Side-chain substitutions in a minibinder against a 5'-deoxynucleotidase

The target, a 5'-deoxynucleotidase, has the sequence: MIKQLPSILEFLRQAEQLKDTLRTTWTSSGRQESTAEHTWRLCLLAMLVSKHYPHLNSERILKLCIVHDIAEAISGDISAIEQHAGLDKSAIEMRDLKILIAPLTQDLQNEMLELWLEYDQALSEEAKLTKALDKLETILQHTQGKNPENFDYEFNLTYGNKQTEFDELTYTLRLLVDKDTAKLANNS

The starting design is an 88-residue minibinder: QEEEKDEEFEKDLQKLAEKLIELFKNGGNKEKAEEVFQLFVKLFPKIAKGDISDDLVHRFFKLFIFFLVYLEQFFGDDFDFFDDDEDQ

Backbone model:
Amino acid sequence: MIKQLPSILEFLRQAEQLKDTLRTTWTSSGRQESTAEHTWRLCLLAMLVSKHYPHLNSERILKLCIVHDIAEAISGDISAIEQHAGLDKSAIEMRDLKILIAPLTQDLQNEMLELWLEYDQALSEEAKLTKALDKLETILQHTQGKNPENFDYEFNLTYGNKQTEFDELTYTLRLLVDKDTAKLANNS
Amino acid sequence: QEEEKDEEFEKDLQKLAEKLIELFKNGGNKEKAEEVFQLFVKLFPKIAKGDISDDLVHRFFKLFIFFLVYLEQFFGDDFDFFDDDEDQ
């Protein structure tokens, strides 16, 4: 580990960009949320529900939360807005992931790639739960934020439905958040 | 039916993704990497027929890009399964 510390520092210098990568979500004070802030509250949510999942690996869930959006440090939301053909998008995501993790030693790079693939392909119950929690964190933020005037709250009532049907807990959380989304849709 | 072909292909992609994760966990292993490559070759004709939904086609190529990342990670740019001296 001590021999790896310089490479870890270099990676952390690049990962600072996650604090500056702005999402199309807003806080209740009107500030745009960063990828790092979204990920932090996603981890908080995962921690709070972890006792419901004694059969899942809570450490793995937190790692998946941390890694799932990490490539956004390179391309950010501008790449998401400028969507191209599906193959181009996949190549951009892989390129960005490789650039970001390049300072790390090979074993740490392999762990990051494994976690990203596990999340992306929903290969485990931990990954499926993480996807559900990610959608829940996002729509919850949409109910709290000072959003643009033309924000489509009705779209949010169906956004991420497949993922949030993971189990009874995630479905129940979804229904609670949807009550607030529906109020906002009716008031628009 | 088209939905049955998609369901079968999705199961094949799941197995492929699991094998790809095992490649990363176990480090560079040329024989196992060749086995994974042959799974890609086996599945490609199903895509070429046009019977598979665009979402699953996208997942197939995303996994293939990840496989190329694996090859670069463990064998570098000089690795070439496909340029065998026997084929010359």

The site is largely helical, running from target G86 to L123. It combines nonpolar side chains (L87, M94, L113, W116, L117, L123) with polar and charged ones (S90, K98, N110, E114, D120, Q121), and the binder meets it with its first and third helices. All structures here are computed, so every effect on binding should be read as a prediction. The starting design serves as the initial running best.

1. V69I lengthens a valine in the binder's third helix that rests against target K98 and L113. Predicted affinity is essentially unchanged, and the valine stays. Isoleucine also reaches target M94, but binder Q73 loses its hydrogen bond to target K98. There appears to be room for the extra carbon, with little net benefit.

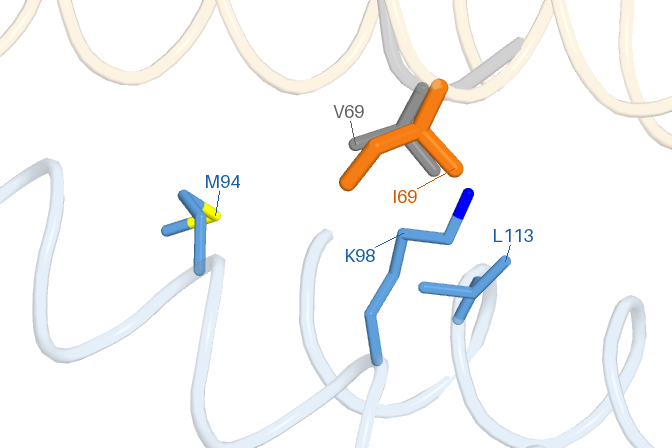
V69I beside target M94, K98 and L113, with the old side chain in gray, the new one in orange and target residues in blue. Each close-up shows one of several predicted models, with close polar atoms joined by dashes; a bond that most other predictions lack is treated as absent in the text.

2. L20Q+I65A replaces a first-helix leucine touching target L117 and a third-helix isoleucine touching target S90, A91 and M94. The variant is expected to bind about as well as the running best and is not retained. Glutamine only grazes L117, alanine keeps just M94, and binder Q73 loses hydrogen bonds to target K98 and Q106. The thinner contacts do not explain why the prediction holds steady.

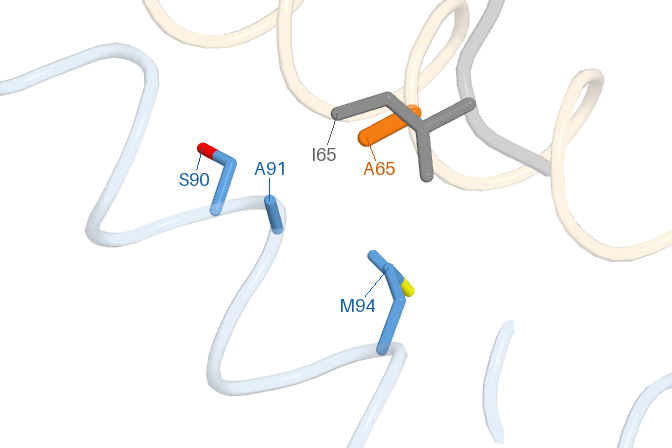
I65A with target S90, A91 and M94.

3. F24D puts a carboxylate in place of a first-helix ring that lies against target N110 and L113. It is expected to reduce affinity and is discarded. The model gives no reliable placement from which to read new contacts. A short, charged side chain is probably a poor cover for L113, and it may also be repelled by nearby target E114.

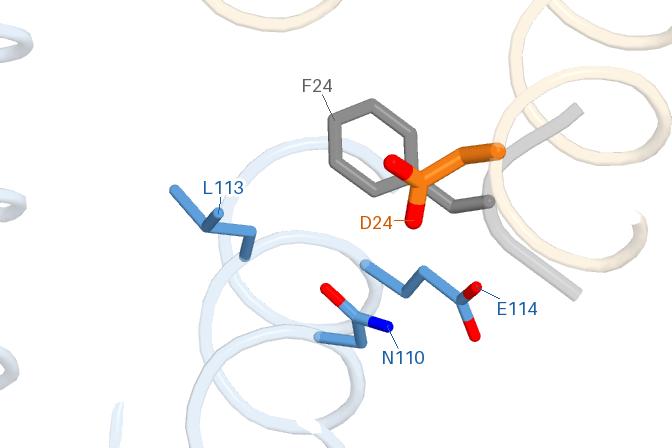
F24D with target N110, L113 and E114.

4. F74W enlarges a third-helix ring that contacts target N110. Predicted affinity hardly moves, so the running best stands. Tryptophan lies against target Q106 instead, while binder F24 loses touch with N110 and binder Q73 gives up hydrogen bonds to target K98 and Q106. The larger ring seems to rearrange this polar edge without improving it.

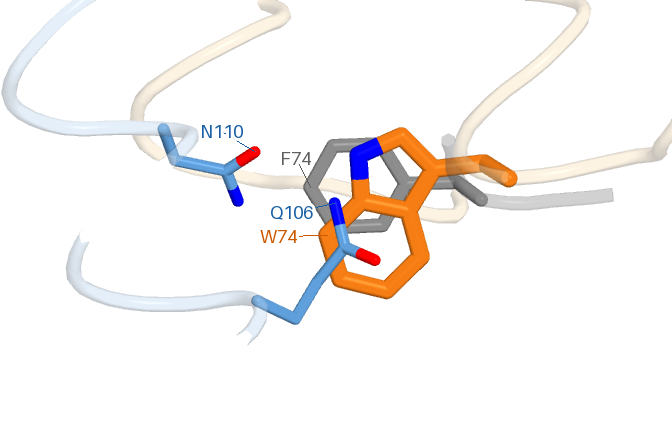
F74W with target Q106 and N110.

5. R59Y exchanges a third-helix arginine that hydrogen bonds to target Q121. The substitution is predicted to destabilize the complex severely and is dropped. The binder can no longer be placed with confidence. A rigid ring plausibly cannot reproduce the reach and hydrogen bonding of arginine, and the loss of a positive charge near an acidic part of the target may add to the cost.

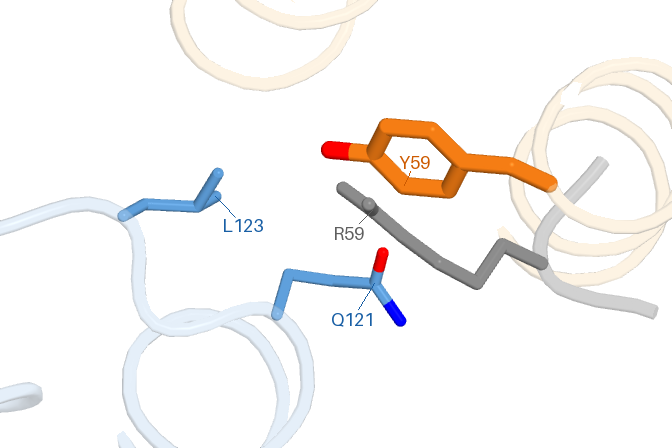
R59Y with target Q121 and L123.

6. E18R+F24Y alters the first helix at a glutamate with no persistent target contact and at the phenylalanine against target N110 and L113. Predicted affinity rises, and the pair enters the running best. Arginine hydrogen bonds to the backbone of target L123, while tyrosine preserves aromatic contact with L113. Binder Q14 and R59 gain hydrogen bonds to the backbone of target A122 and Q121, respectively, although some nonpolar contacts elsewhere lapse. Better anchoring around the target's A122–L123 loop is a likely reason, but neither substitution can be credited alone.

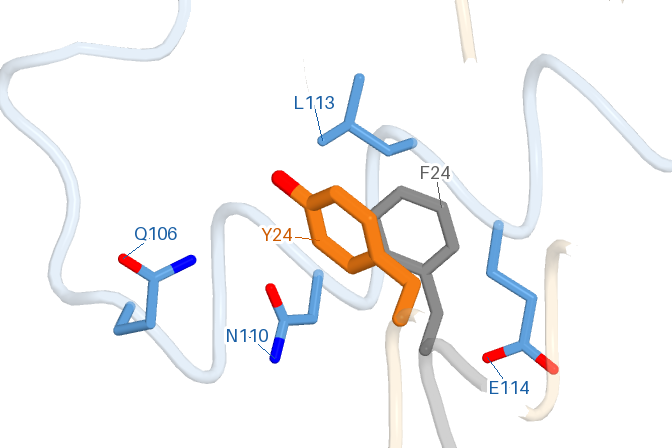
F24Y with target Q106, N110, L113 and E114.

7. L63Y+Q73F introduces rings into the third helix. In the running best, the leucine touches target L117 and Q121, and the glutamine hydrogen bonds to target Q106. This design is expected to be a much weaker binder and is set aside. No dependable arrangement of the complex emerges. Tyrosine may crowd the space that leucine fills, and the phenylalanine side chain cannot hydrogen bond as glutamine does; either or both could be responsible.

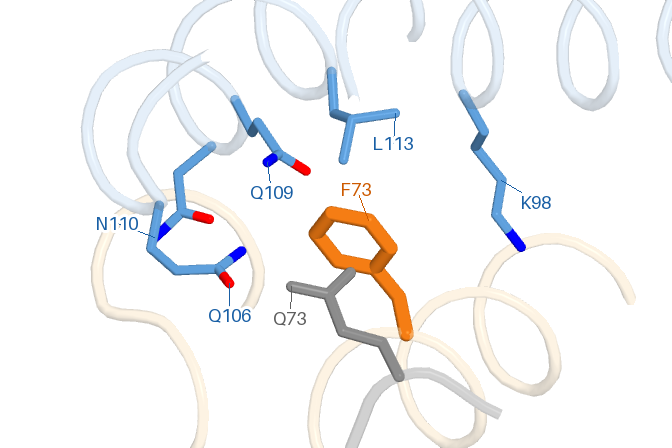
Q73F with target K98, Q106, Q109, N110 and L113.

8. I21M+K62S changes a first-helix isoleucine touching target E114 and L117, along with a third-helix lysine that lies against target S90, W116 and D120 and forms salt bridges with E93 and D120. The combination is expected to enhance affinity and becomes the running best. Methionine keeps the isoleucine's partners, and serine hydrogen bonds to D120. The contacts offer no clear account of a gain despite the lost salt bridges. Perhaps a small polar residue is easier to accommodate than a partly buried lysine, or the flexible methionine fits better.

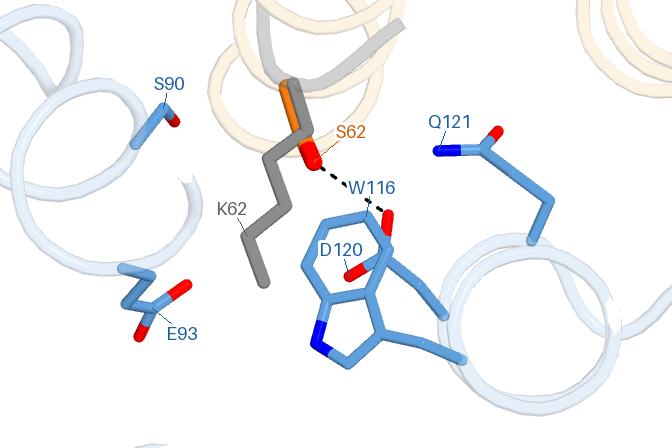
K62S with target S90, E93, W116, D120 and Q121.

9. G27N adds a side chain to a binder loop glycine that makes no lasting contact with the target. Predicted affinity falls, and glycine is kept. Asparagine merely brushes target Q106 and N110. Binder Q73 gains a hydrogen bond to Q106, but binder Q14 loses its bond to target A122 and binder A17 parts from target Q121. The loop may need glycine's backbone freedom to position the first helix.

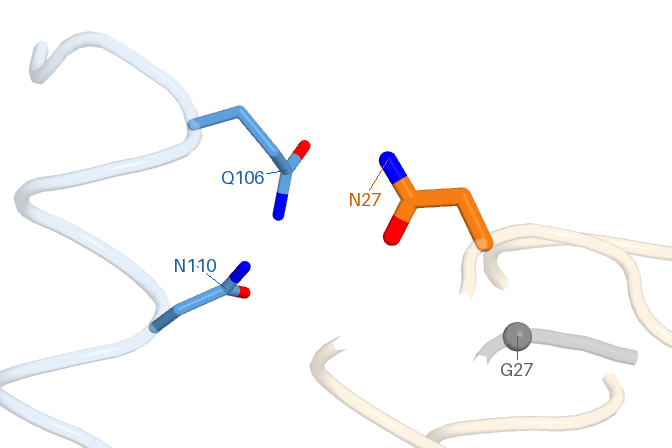
G27N with target Q106 and N110.

10. R18E+I65E places glutamate at two binder positions: the arginine that touches target L123 and bonds to its backbone, and the isoleucine against target L87, S90, A91 and M94. Predicted affinity drops sharply, leaving the running best as it was. Binder E18 scarcely reaches L123, binder E65 retains only M94, and binder Q14 releases the target loop. Since alanine at 65 was tolerated in trial 2, charge on this mostly nonpolar patch is a likelier problem than lost bulk, though weaker anchoring at the loop may matter as well.

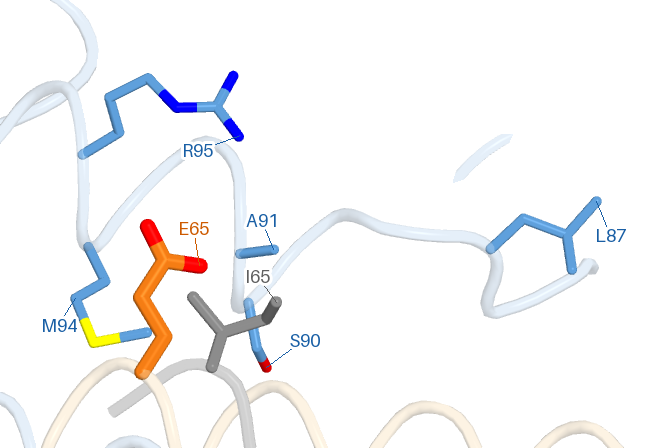
I65E with target L87, S90, A91, M94 and R95.

11. A17G removes the methyl group of a first-helix alanine touching target Q121 and L123. The change is predicted to stabilize the complex and is carried forward. Glycine itself makes only faint contact with target L117 and L123, but its neighbors gain: binder Q14 bonds to the Q121 backbone as binder R59 lets go of it, L20 regains target L117, and M21 reaches target E118. Although glycine usually weakens a helix, here it may let the helix settle closer to the target.

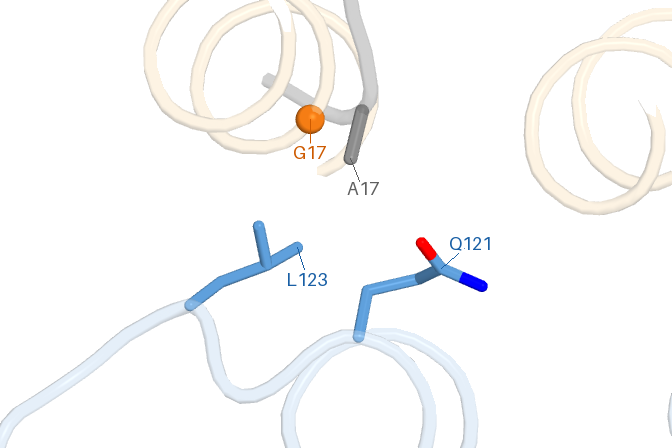
A17G with target Q121 and L123.

12. K25Y+S62K replaces a first-helix lysine in slight contact with target E114 and the third-helix serine, which now hydrogen bonds to target S90. The result is expected to be a weaker binder and is not adopted. Tyrosine finds no stable partner, the restored lysine touches S90 and forms a salt bridge with target D120, and binder Q14 loses contact with target L123. Together with trial 8, this is consistent with a preference for serine at 62, but removing the positive charge near E114 could also explain it.

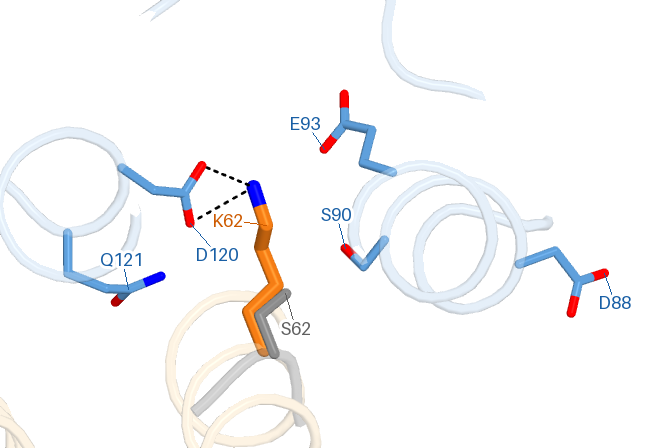
S62K with target D88, S90, E93, D120 and Q121.

13. M21S+F74Y shortens the binder methionine spanning target E114, L117, E118 and L123, and adds a hydroxyl to the ring against target N110. No appreciable change in affinity is expected, and neither substitution is kept. Serine hydrogen bonds to E114, tyrosine both touches and hydrogen bonds to N110, and binder K25 forms a salt bridge with E114. These polar gains may offset the methionine's lost packing.

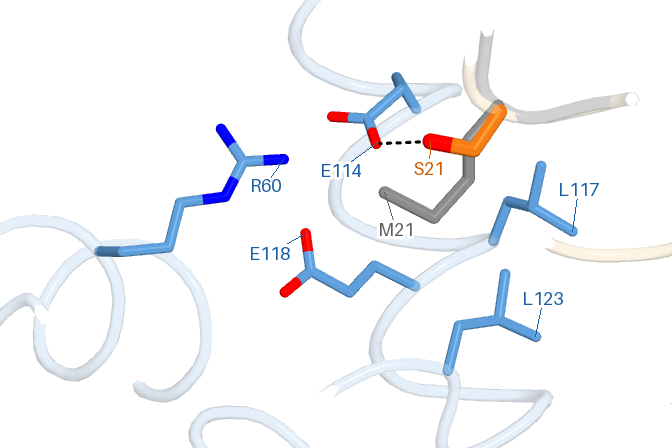
M21S with target R60, E114, L117, E118 and L123.

14. Q73T+F74L shrinks adjacent third-helix residues. The glutamine hydrogen bonds to target Q109 and N110, makes a backbone hydrogen bond with Q106 and touches L113, while the phenylalanine contacts N110. The pair is predicted to destabilize the complex and is rejected. Threonine only skims target K98, Q106, N110 and L113, and leucine has no consistent contact. Both seem too short to engage this polar edge, although their effects cannot be separated.

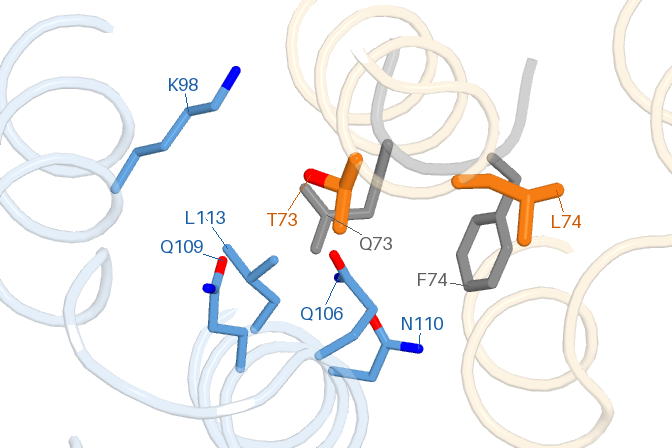
Q73T+F74L with target K98, Q106, Q109, N110 and L113.

15. K25R swaps the first-helix lysine, still only lightly touching target E114, for another basic residue. Predicted affinity rises, and arginine joins the running best. It lies against E114 and forms a salt bridge with it, while binder H58 gains a hydrogen bond to the backbone of target G86 and binder F61 gains contact with target L87. The longer reach and broad guanidinium group probably suit E114 well enough to outweigh the like charge of nearby target R60.

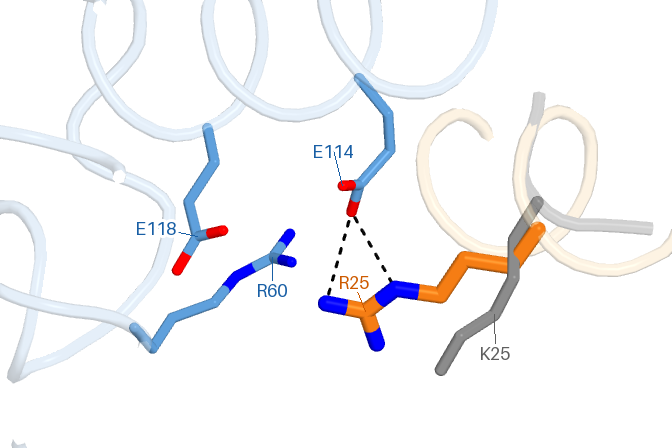
K25R with target R60, E114 and E118.

The best design overall carries A17G+E18R+I21M+F24Y+K25R+K62S. Its interface is modeled with confidence, and it is expected to be a much stronger binder than the starting design.

Its sequence is: QEEEKDEEFEKDLQKLGRKLMELYRNGGNKEKAEEVFQLFVKLFPKIAKGDISDDLVHRFFSLFIFFLVYLEQFFGDDFDFFDDDEDQ

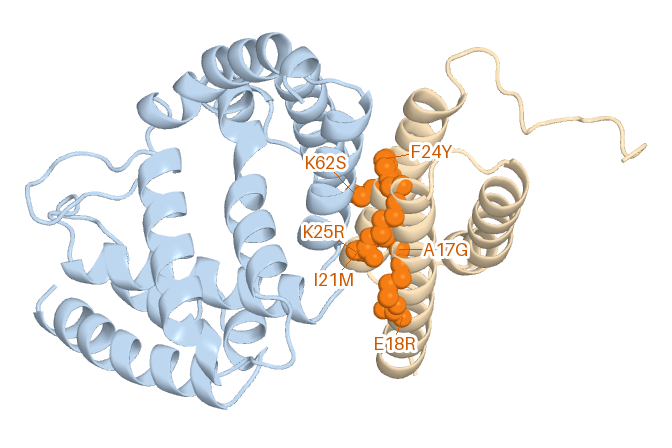
The whole final complex, with the target in pale blue, the binder in pale orange and the side chains that differ from the start as orange spheres.

The predictions favor a binder that covers the target's nonpolar surface and secures its margins with polar contacts. Binder L20, M21, Y24, F61, I65, F66 and V69 provide the cover over target L87, M94, L113, W116 and L117, although smaller or more polar residues at 20, 21 and 65 are tolerated in the pairs tried. Position 24 favors an aromatic ring. Near target Q121–L123, the favored binder residues are Q14, glycine at 17, leucine at 63, arginine at 59 and, less certainly, arginine at 18. Arginine at binder 25 suits target E114, and binder E72 pairs with target K98. Glutamine at binder 73, with an aromatic residue at 74, suits target Q106, Q109 and N110. Serine at binder 62 and glycine at 27 complete the favored pattern.

The predictions argue against aspartate at binder 24, tyrosine at 59 and asparagine at 27. On the evidence of paired substitutions only, they also disfavor glutamate at 18 and 65, rings at 63 and 73, shorter side chains at 73 and 74, and tyrosine at 25 with lysine at 62.